Side-chain swaps in a minibinder against ribosomal protein L27

The starting design is a helical minibinder of 67 residues that rests its third and fourth helices against eukaryotic 60S ribosomal protein L27. Every structure and binding outcome described here comes from computational prediction, not measurement.

Target: MGKFIKSGKVVLVLNGRYAGKKALIVKNYDEGSTDKQYGHALVAGISRYPLKVTKRMGKKRSAKRSKIKPFVKVINYNHLMPTRYSVDVPLDKQNINKDIFRDPSLKRKALREVKSKFEERYKSGKNKWFFQKLRF

Starting design: SPEEEAKRRAYRIVSSFLRRVLSPEELRRYPRKLLLVIESIVEHAPDYSEEEMEEWARGLVYIVKRQ

In silico complex, binder last:
């Protein structure tokens, strides 16, 4: 399991509130940490996926359909399915780290950065599979 | 090709697992969603071990049943 859990890897969440959603690994903790004695990862994922956009759409409609609702969470490796895909979205680890869960203000700031970076990447047309909803 | 054979192997492993752990009624209830479980592993993780594929299939079945 650890050989497939690395920063930037795309994973599927297997249980909990975000089961069935895709995320990327921000930071992995293969041997655990002081607060968790098992392999776990901080992930940044997509809670609500963007809709498809076309060149025929006007700028206002395209921007509305490109909105993404992100999530951040710490998840046990047993509840992640790593995929062969990786995404190189540049997330600032000073803003997106485990400390954000102690302070709702920090978490809101982290989510704003994740949302901005994901929406920018989606609009670029890269990493299309990451932004497609899986229909389980 | 080696990739196609890996995908056929993955297909056999996951489909066999699903038939072992699901009742005939469950298999009939979610036919399209169970095909998506198989496809998710075959297309995105075909080089995993049999044990890893079965573990992931179990997790994906859990997702299917809760929707």
């Amino acid at each position: 399991m650890g050989k497939f859990i690395k920063s930037g890897k795309v994973v599927l969440v297997l249980n909990g509130r975000y089961a069935g959603k895709k995320a990327l690994i921000v930071k992995n903790y293969d041997e655990g940490s002081t607060d968790k004695q098992y392999g776990h990862a901080l992930v940044a994922g997509i809670s609500r996926y963007p809709l498809k956009v076309t060149k025929r759409m006007g700028k206002k409609r395209s921007a509305k359909r490109s909105k993404i609702k992100p999530f951040v969470k710490v998840i046990n490796y047993n509840h992640l399915m790593p995929t062969r895909y990786s995404v190189d979205v540049p997330l600032d680890k000073q803003n997106i780290n485990k400390d954000i869960f102690r302070d709702p203000s920090l978490k809101r700031k982290a989510l704003r950065e994740v949302k901005s970076k994901f929406e920018e990447r989606y609009k670029s047309g890269k990493n299309k599979w990451f932004f497609q909803k899986l229909r389980f | 090709s080696p990739e196609e054979e890996a995908k056929r192997r993955a297909y056999r492993i996951v489909s066999s697992f699903l038939r072992r752990v699901l009742s005939p009624e469950e298999l009939r209830r979610y036919p399209r969603k169970l095909l998506l479980v198989i496809e998710s592993i075959v297309e995105h993780a075909p080089d995993y071990s049999e044990e890893e594929m079965e573990e992931w299939a179990r997790g994906l079945v859990y997702i299917v049943k809760r929707q």

Binder K33, L36, L60, I63, V64 and Q67 gather around the target's last residue, F136. On helix 4, W56, L60 and I63 cover a nonpolar patch that includes target L14, A19, M81 and P82. Binder H44, on helix 3, lies against target T83, Y85 and W129 and hydrogen bonds to the R84 backbone.

The first mutant changes Y to G at position 48 and L to E at position 60, giving a predicted affinity that is severely compromised. Loop residue Y48 originally lies against target F4 and P82, and L60 against target L14, M81 and F136. No reliable pose emerges for the mutant. Burying a carboxylate is a plausible cost, though the flexible glycine may contribute.

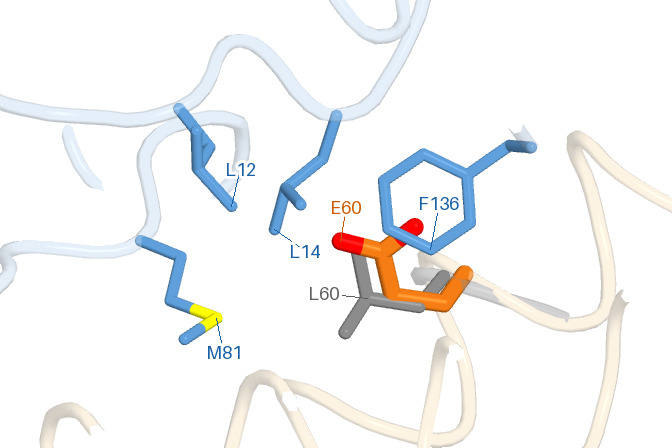
L to E at position 60, laid onto the starting pose near target L12, L14, M81 and F136, with the old side chain gray, the new one orange and target residues blue. These views use one predicted model apiece and draw its polar contacts as dashes; some don't hold up in repeat predictions, and the text doesn't count them.

K to Y at position 33 with Q to Y at position 67 is flagged as making little difference to predicted affinity. Y33 still meets target F136, while Y67 hydrogen bonds to the backbone of target A19 instead of F136. The binder shifts, and the contacts gained and lost may offset each other.

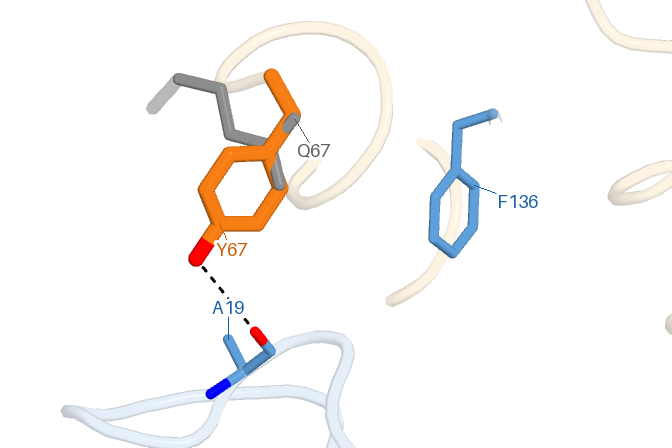
Q to Y at position 67, with target A19 and F136.

Predicted affinity after K to W at position 33 and Q to W at position 67 stands below that of the working design, still the starting sequence. Both original residues touch target F136. Two indoles may crowd it, but the mutant's placement is too uncertain to tell.

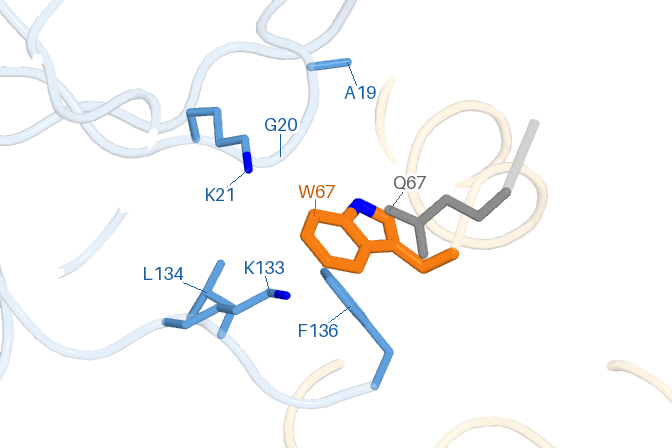
Q to W at position 67, near target A19, G20, L134 and F136.

Under H to Q at position 44 and I to R at position 63, modelled affinity moves downward. The swaps disturb both the histidine's site beside target W129 and the isoleucine's seat on target L14, A19, G20 and F136. Arginine probably suits that nonpolar seat poorly, although there is no dependable pose to inspect.

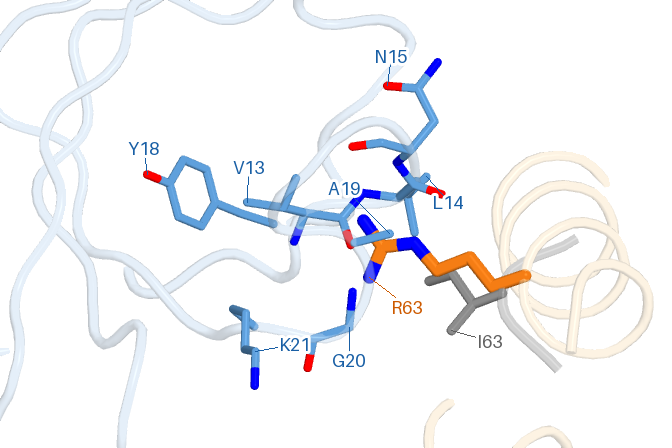
I to R at position 63, laid onto the starting pose near target L14, A19 and G20.

Introduced together, E to R at position 5 and L to F at position 18 leave predicted affinity essentially conserved. Both sit on helix 1 and make no lasting contact with the target before or after.

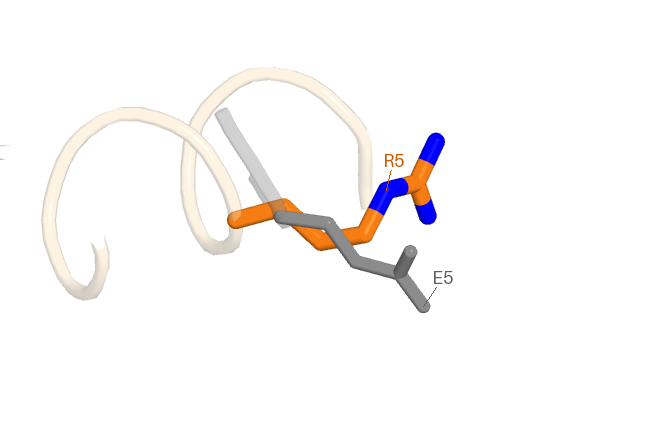
E to R at position 5, with the old binder laid onto the new pose and no target residue near enough to draw.

The prediction flags W to Y at position 56 with L to Y at position 60 as an affinity loss. The original pair shares target L14 and M81, and the mutant cannot be placed with confidence. A bulky, hydroxyl-bearing ring may fit poorly in the leucine's space.

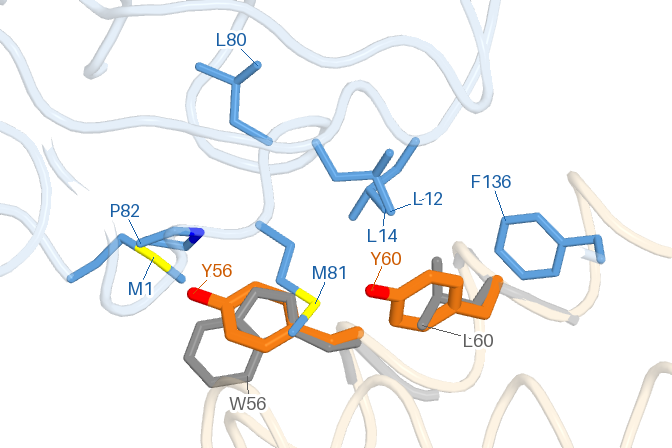
W to Y at position 56 and L to Y at position 60, near target L14, M81, P82 and F136.

After L to R at position 36 and Y to A at position 48, computed affinity stands far above that of the working design. R36 keeps the leucine's contact with target F136 and adds a hydrogen bond to its backbone, plausibly because arginine suits the negatively charged chain end. A48 retains target F4 but gives up P82, and binder E43 gains a salt bridge to target R84. The credit cannot be divided, and both swaps enter the working design.

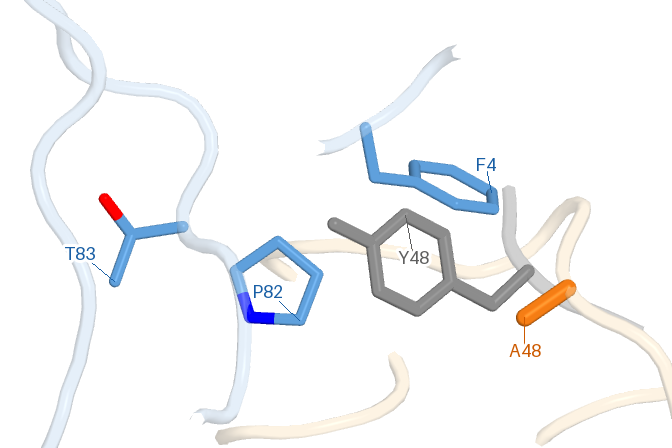
Y to A at position 48, with target F4, P82 and T83.

With K to R at position 33 and H to E at position 44, expected affinity moves downward. R33 adds a hydrogen bond to the target F136 backbone. E44 forms a salt bridge with target R84 but loses the histidine's contacts with Y85 and W129, so the new polar bonds apparently fail to repay the cost of an acid in a partly nonpolar site.

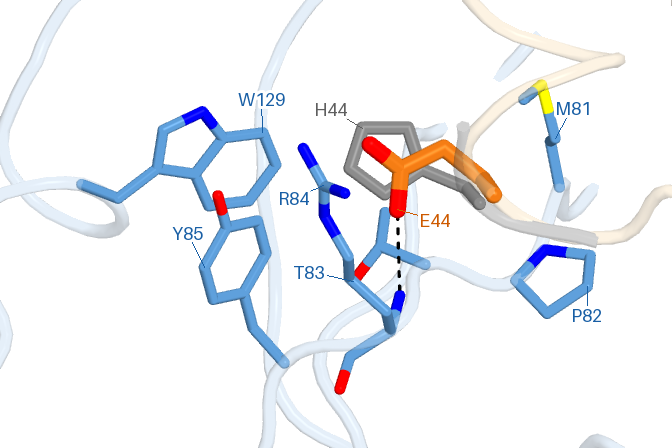
H to E at position 44, near target M81, R84, Y85 and W129.

Introducing H to D at position 44 and A to V at position 48 greatly compromises predicted affinity. V48 touches target F4 as alanine does. D44 makes only a salt bridge to target R84, forfeiting the histidine's packing and its bond to the R84 backbone, which makes it the likelier cause.

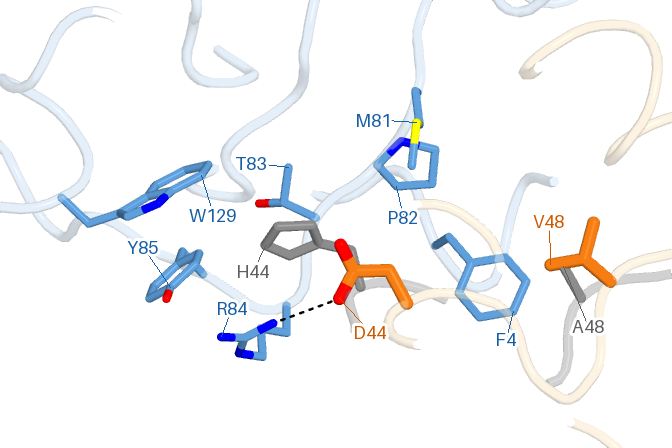
H to D at position 44 and A to V at position 48, near target F4, R84, Y85 and W129.

S to I at position 40 with Y to R at position 62 is flagged as a predicted affinity gain. Where serine only grazes target M81 and F136, I40 nestles against both and reaches L134. R62 leaves target A19 and merely brushes L14 and N15, while binder R36 gains a hydrogen bond to the target R135 backbone. Filling a nonpolar gap at 40 is the likely explanation, though that swap is not tested alone. Both are carried into the working design.

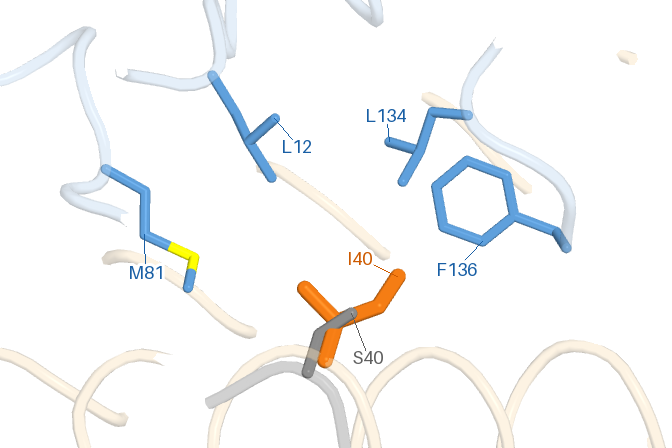
S to I at position 40, with target L12, M81, L134 and F136.

Modelled affinity after K to R at position 33 and H to N at position 44 stands about level with that of the working design, which is kept. R33 stays on target F136. N44 loses target Y85 and W129 but holds M81, T83 and the bond to the R84 backbone. This suggests that the earlier glutamate suffers from more than the loss of aromatic neighbours, perhaps from its charge.

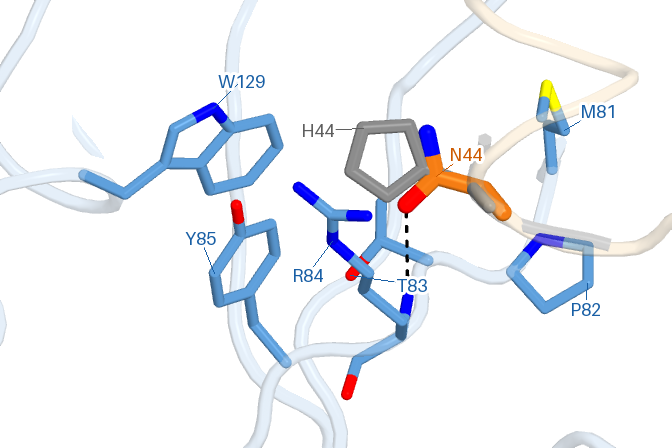
H to N at position 44, near target M81, T83, R84 and W129.

Under E to F at position 52 and V to I at position 64, predicted affinity hardly moves, and neither swap is retained. On helix 4, F52 trades a hydrogen bond to the target M1 backbone for packing against M1 and F4. I64 meets target F136 as valine does.

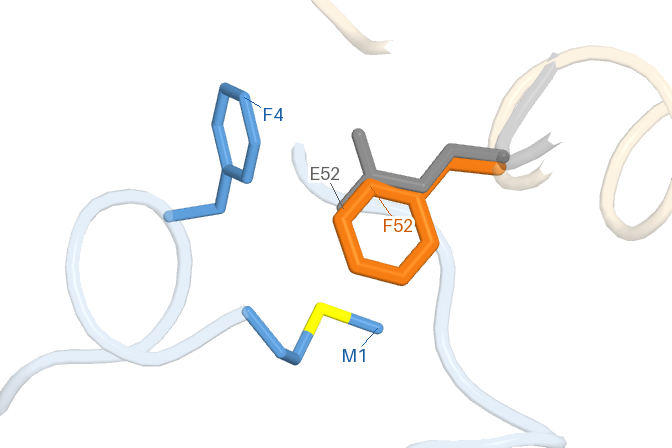
E to F at position 52, with target M1 and F4.

The mutant carrying R to L at position 36 and I to T at position 63 has a computed affinity that is compromised. L36 still touches target F136 but cannot make arginine's bond to the R135 backbone. The smaller, more polar T63 keeps target F136 while losing L14, A19 and G20. Either loss could account for the decline.

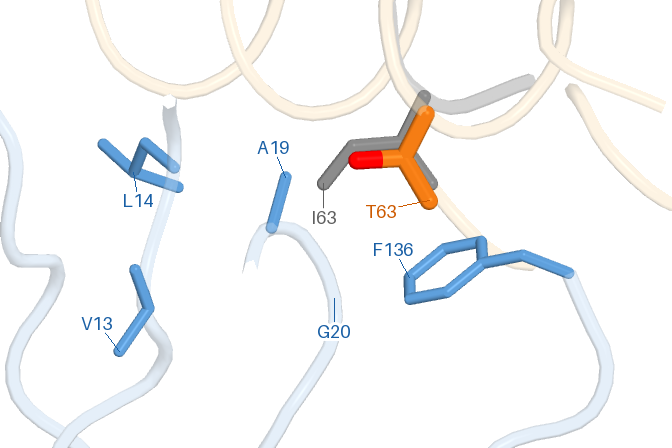
I to T at position 63, near target L14, A19, G20 and F136.

For H to L at position 44 with R to K at position 62, the prediction flags an affinity loss. L44 keeps target T83, Y85 and W129 and bonds to R84 through its backbone, but no longer packs against M81 or R84. K62 loses arginine's faint contacts. Binder K33 and V37 also come off target F136, hinting that helix 3 sits less well.

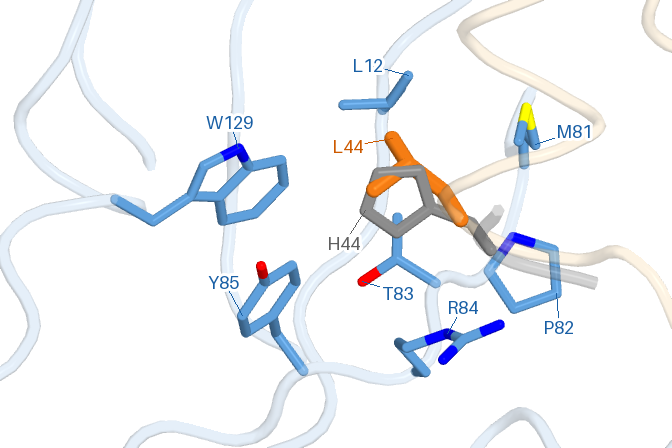
H to L at position 44, near target M81, T83, Y85 and W129.

Expected affinity after R to E at position 36 and Q to Y at position 67 stands below that of the working design. Y67 engages target F136 more than glutamine does, but E36 lacks the bond to the target R135 backbone, and binder I40 loses target L134. Repulsion between glutamate and the target's terminal carboxylate is a reasonable inference.

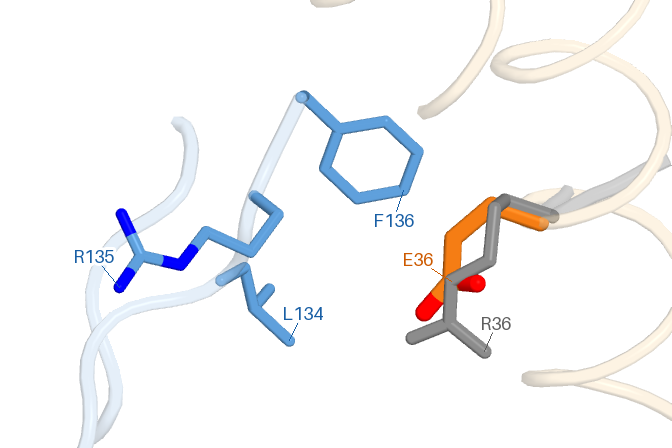
R to E at position 36, with target L134, R135 and F136.

Under E to L at position 3 and W to Y at position 56, modelled affinity stays roughly where it is. Position 3, on helix 1, has no stable target contact in either form. Y56 loses target L14 and the hydrogen bond to the L80 backbone, but keeps M81 and P82 and adds M1. The working design is unchanged.

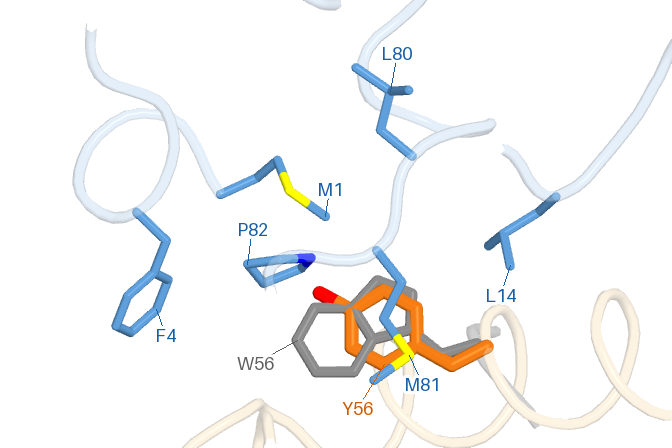
W to Y at position 56, near target M1, L14, M81 and P82.

Introduced into the working design, Y to H at position 11 and W to Y at position 56 give a predicted affinity that is broadly conserved, and neither is adopted. Neither residue at 11 engages the target steadily, and Y56 again rests on target M81 and P82. Tolerance of tyrosine here points to position 60 as the trouble in the earlier double tyrosine mutant, although the backgrounds differ.

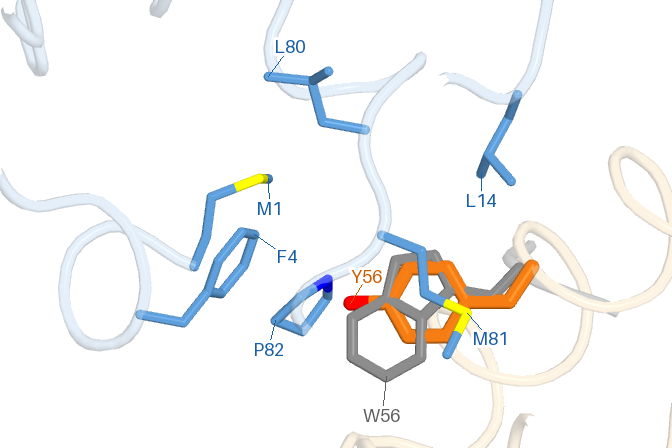
W to Y at position 56, near target L14, L80, M81 and P82.

A to F at position 48 with I to N at position 63 is flagged as a large predicted affinity loss. F48 leaves target F4 for K3 and P82, while N63 keeps target A19 and F136 but loses L14 and G20. A polar amide on this nonpolar surface is a likely cause, though the ring at 48 may share the blame.

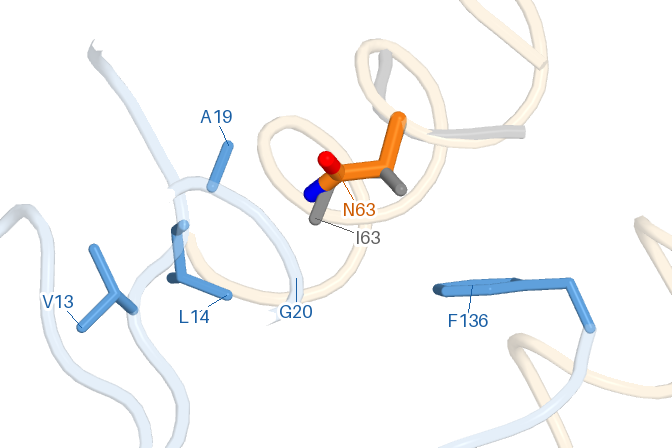
I to N at position 63, near target L14, A19, G20 and F136.

The best design overall carries L to R at position 36, S to I at position 40, Y to A at position 48 and Y to R at position 62. Its interface is confidently modelled, and it is predicted to bind far better than the start.

Final design: SPEEEAKRRAYRIVSSFLRRVLSPEELRRYPRKLLRVIEIIVEHAPDASEEEMEEWARGLVRIVKRQ

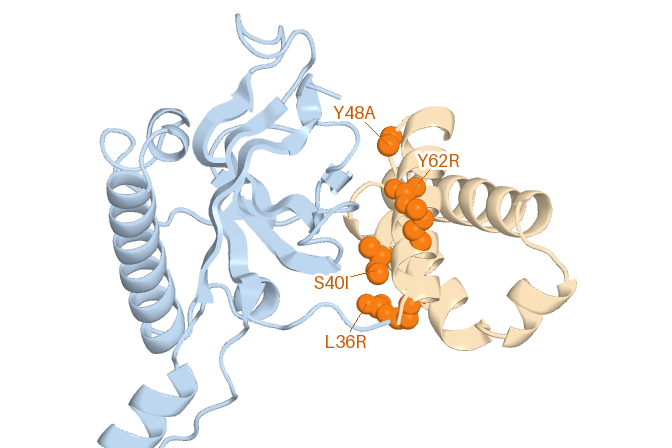
The final complex, with the target pale blue, the binder pale orange and side chains that differ from the start as orange spheres.

The predictions favor a binder that encloses target F136 and covers the neighbouring L14 and M81 with aliphatic side chains, here I40, L60, I63 and V64. They favor arginine at 36, which can both pack and hydrogen bond at the target's chain end. Position 44 does best with histidine or asparagine, touching target M81 and T83 and bonding to the R84 backbone, while binder E43 supplies the salt bridge. Tryptophan or tyrosine serves at 56, over target M81 and P82. Alanine is favored at 48, though its effect is never isolated, and the swaps tried on helix 1 appear to matter little. With the caveat that all swaps come in pairs, the predictions argue against acids at 36, 44 or 60, tyrosine at 60, polar or charged residues at 63, and tryptophans at both 33 and 67.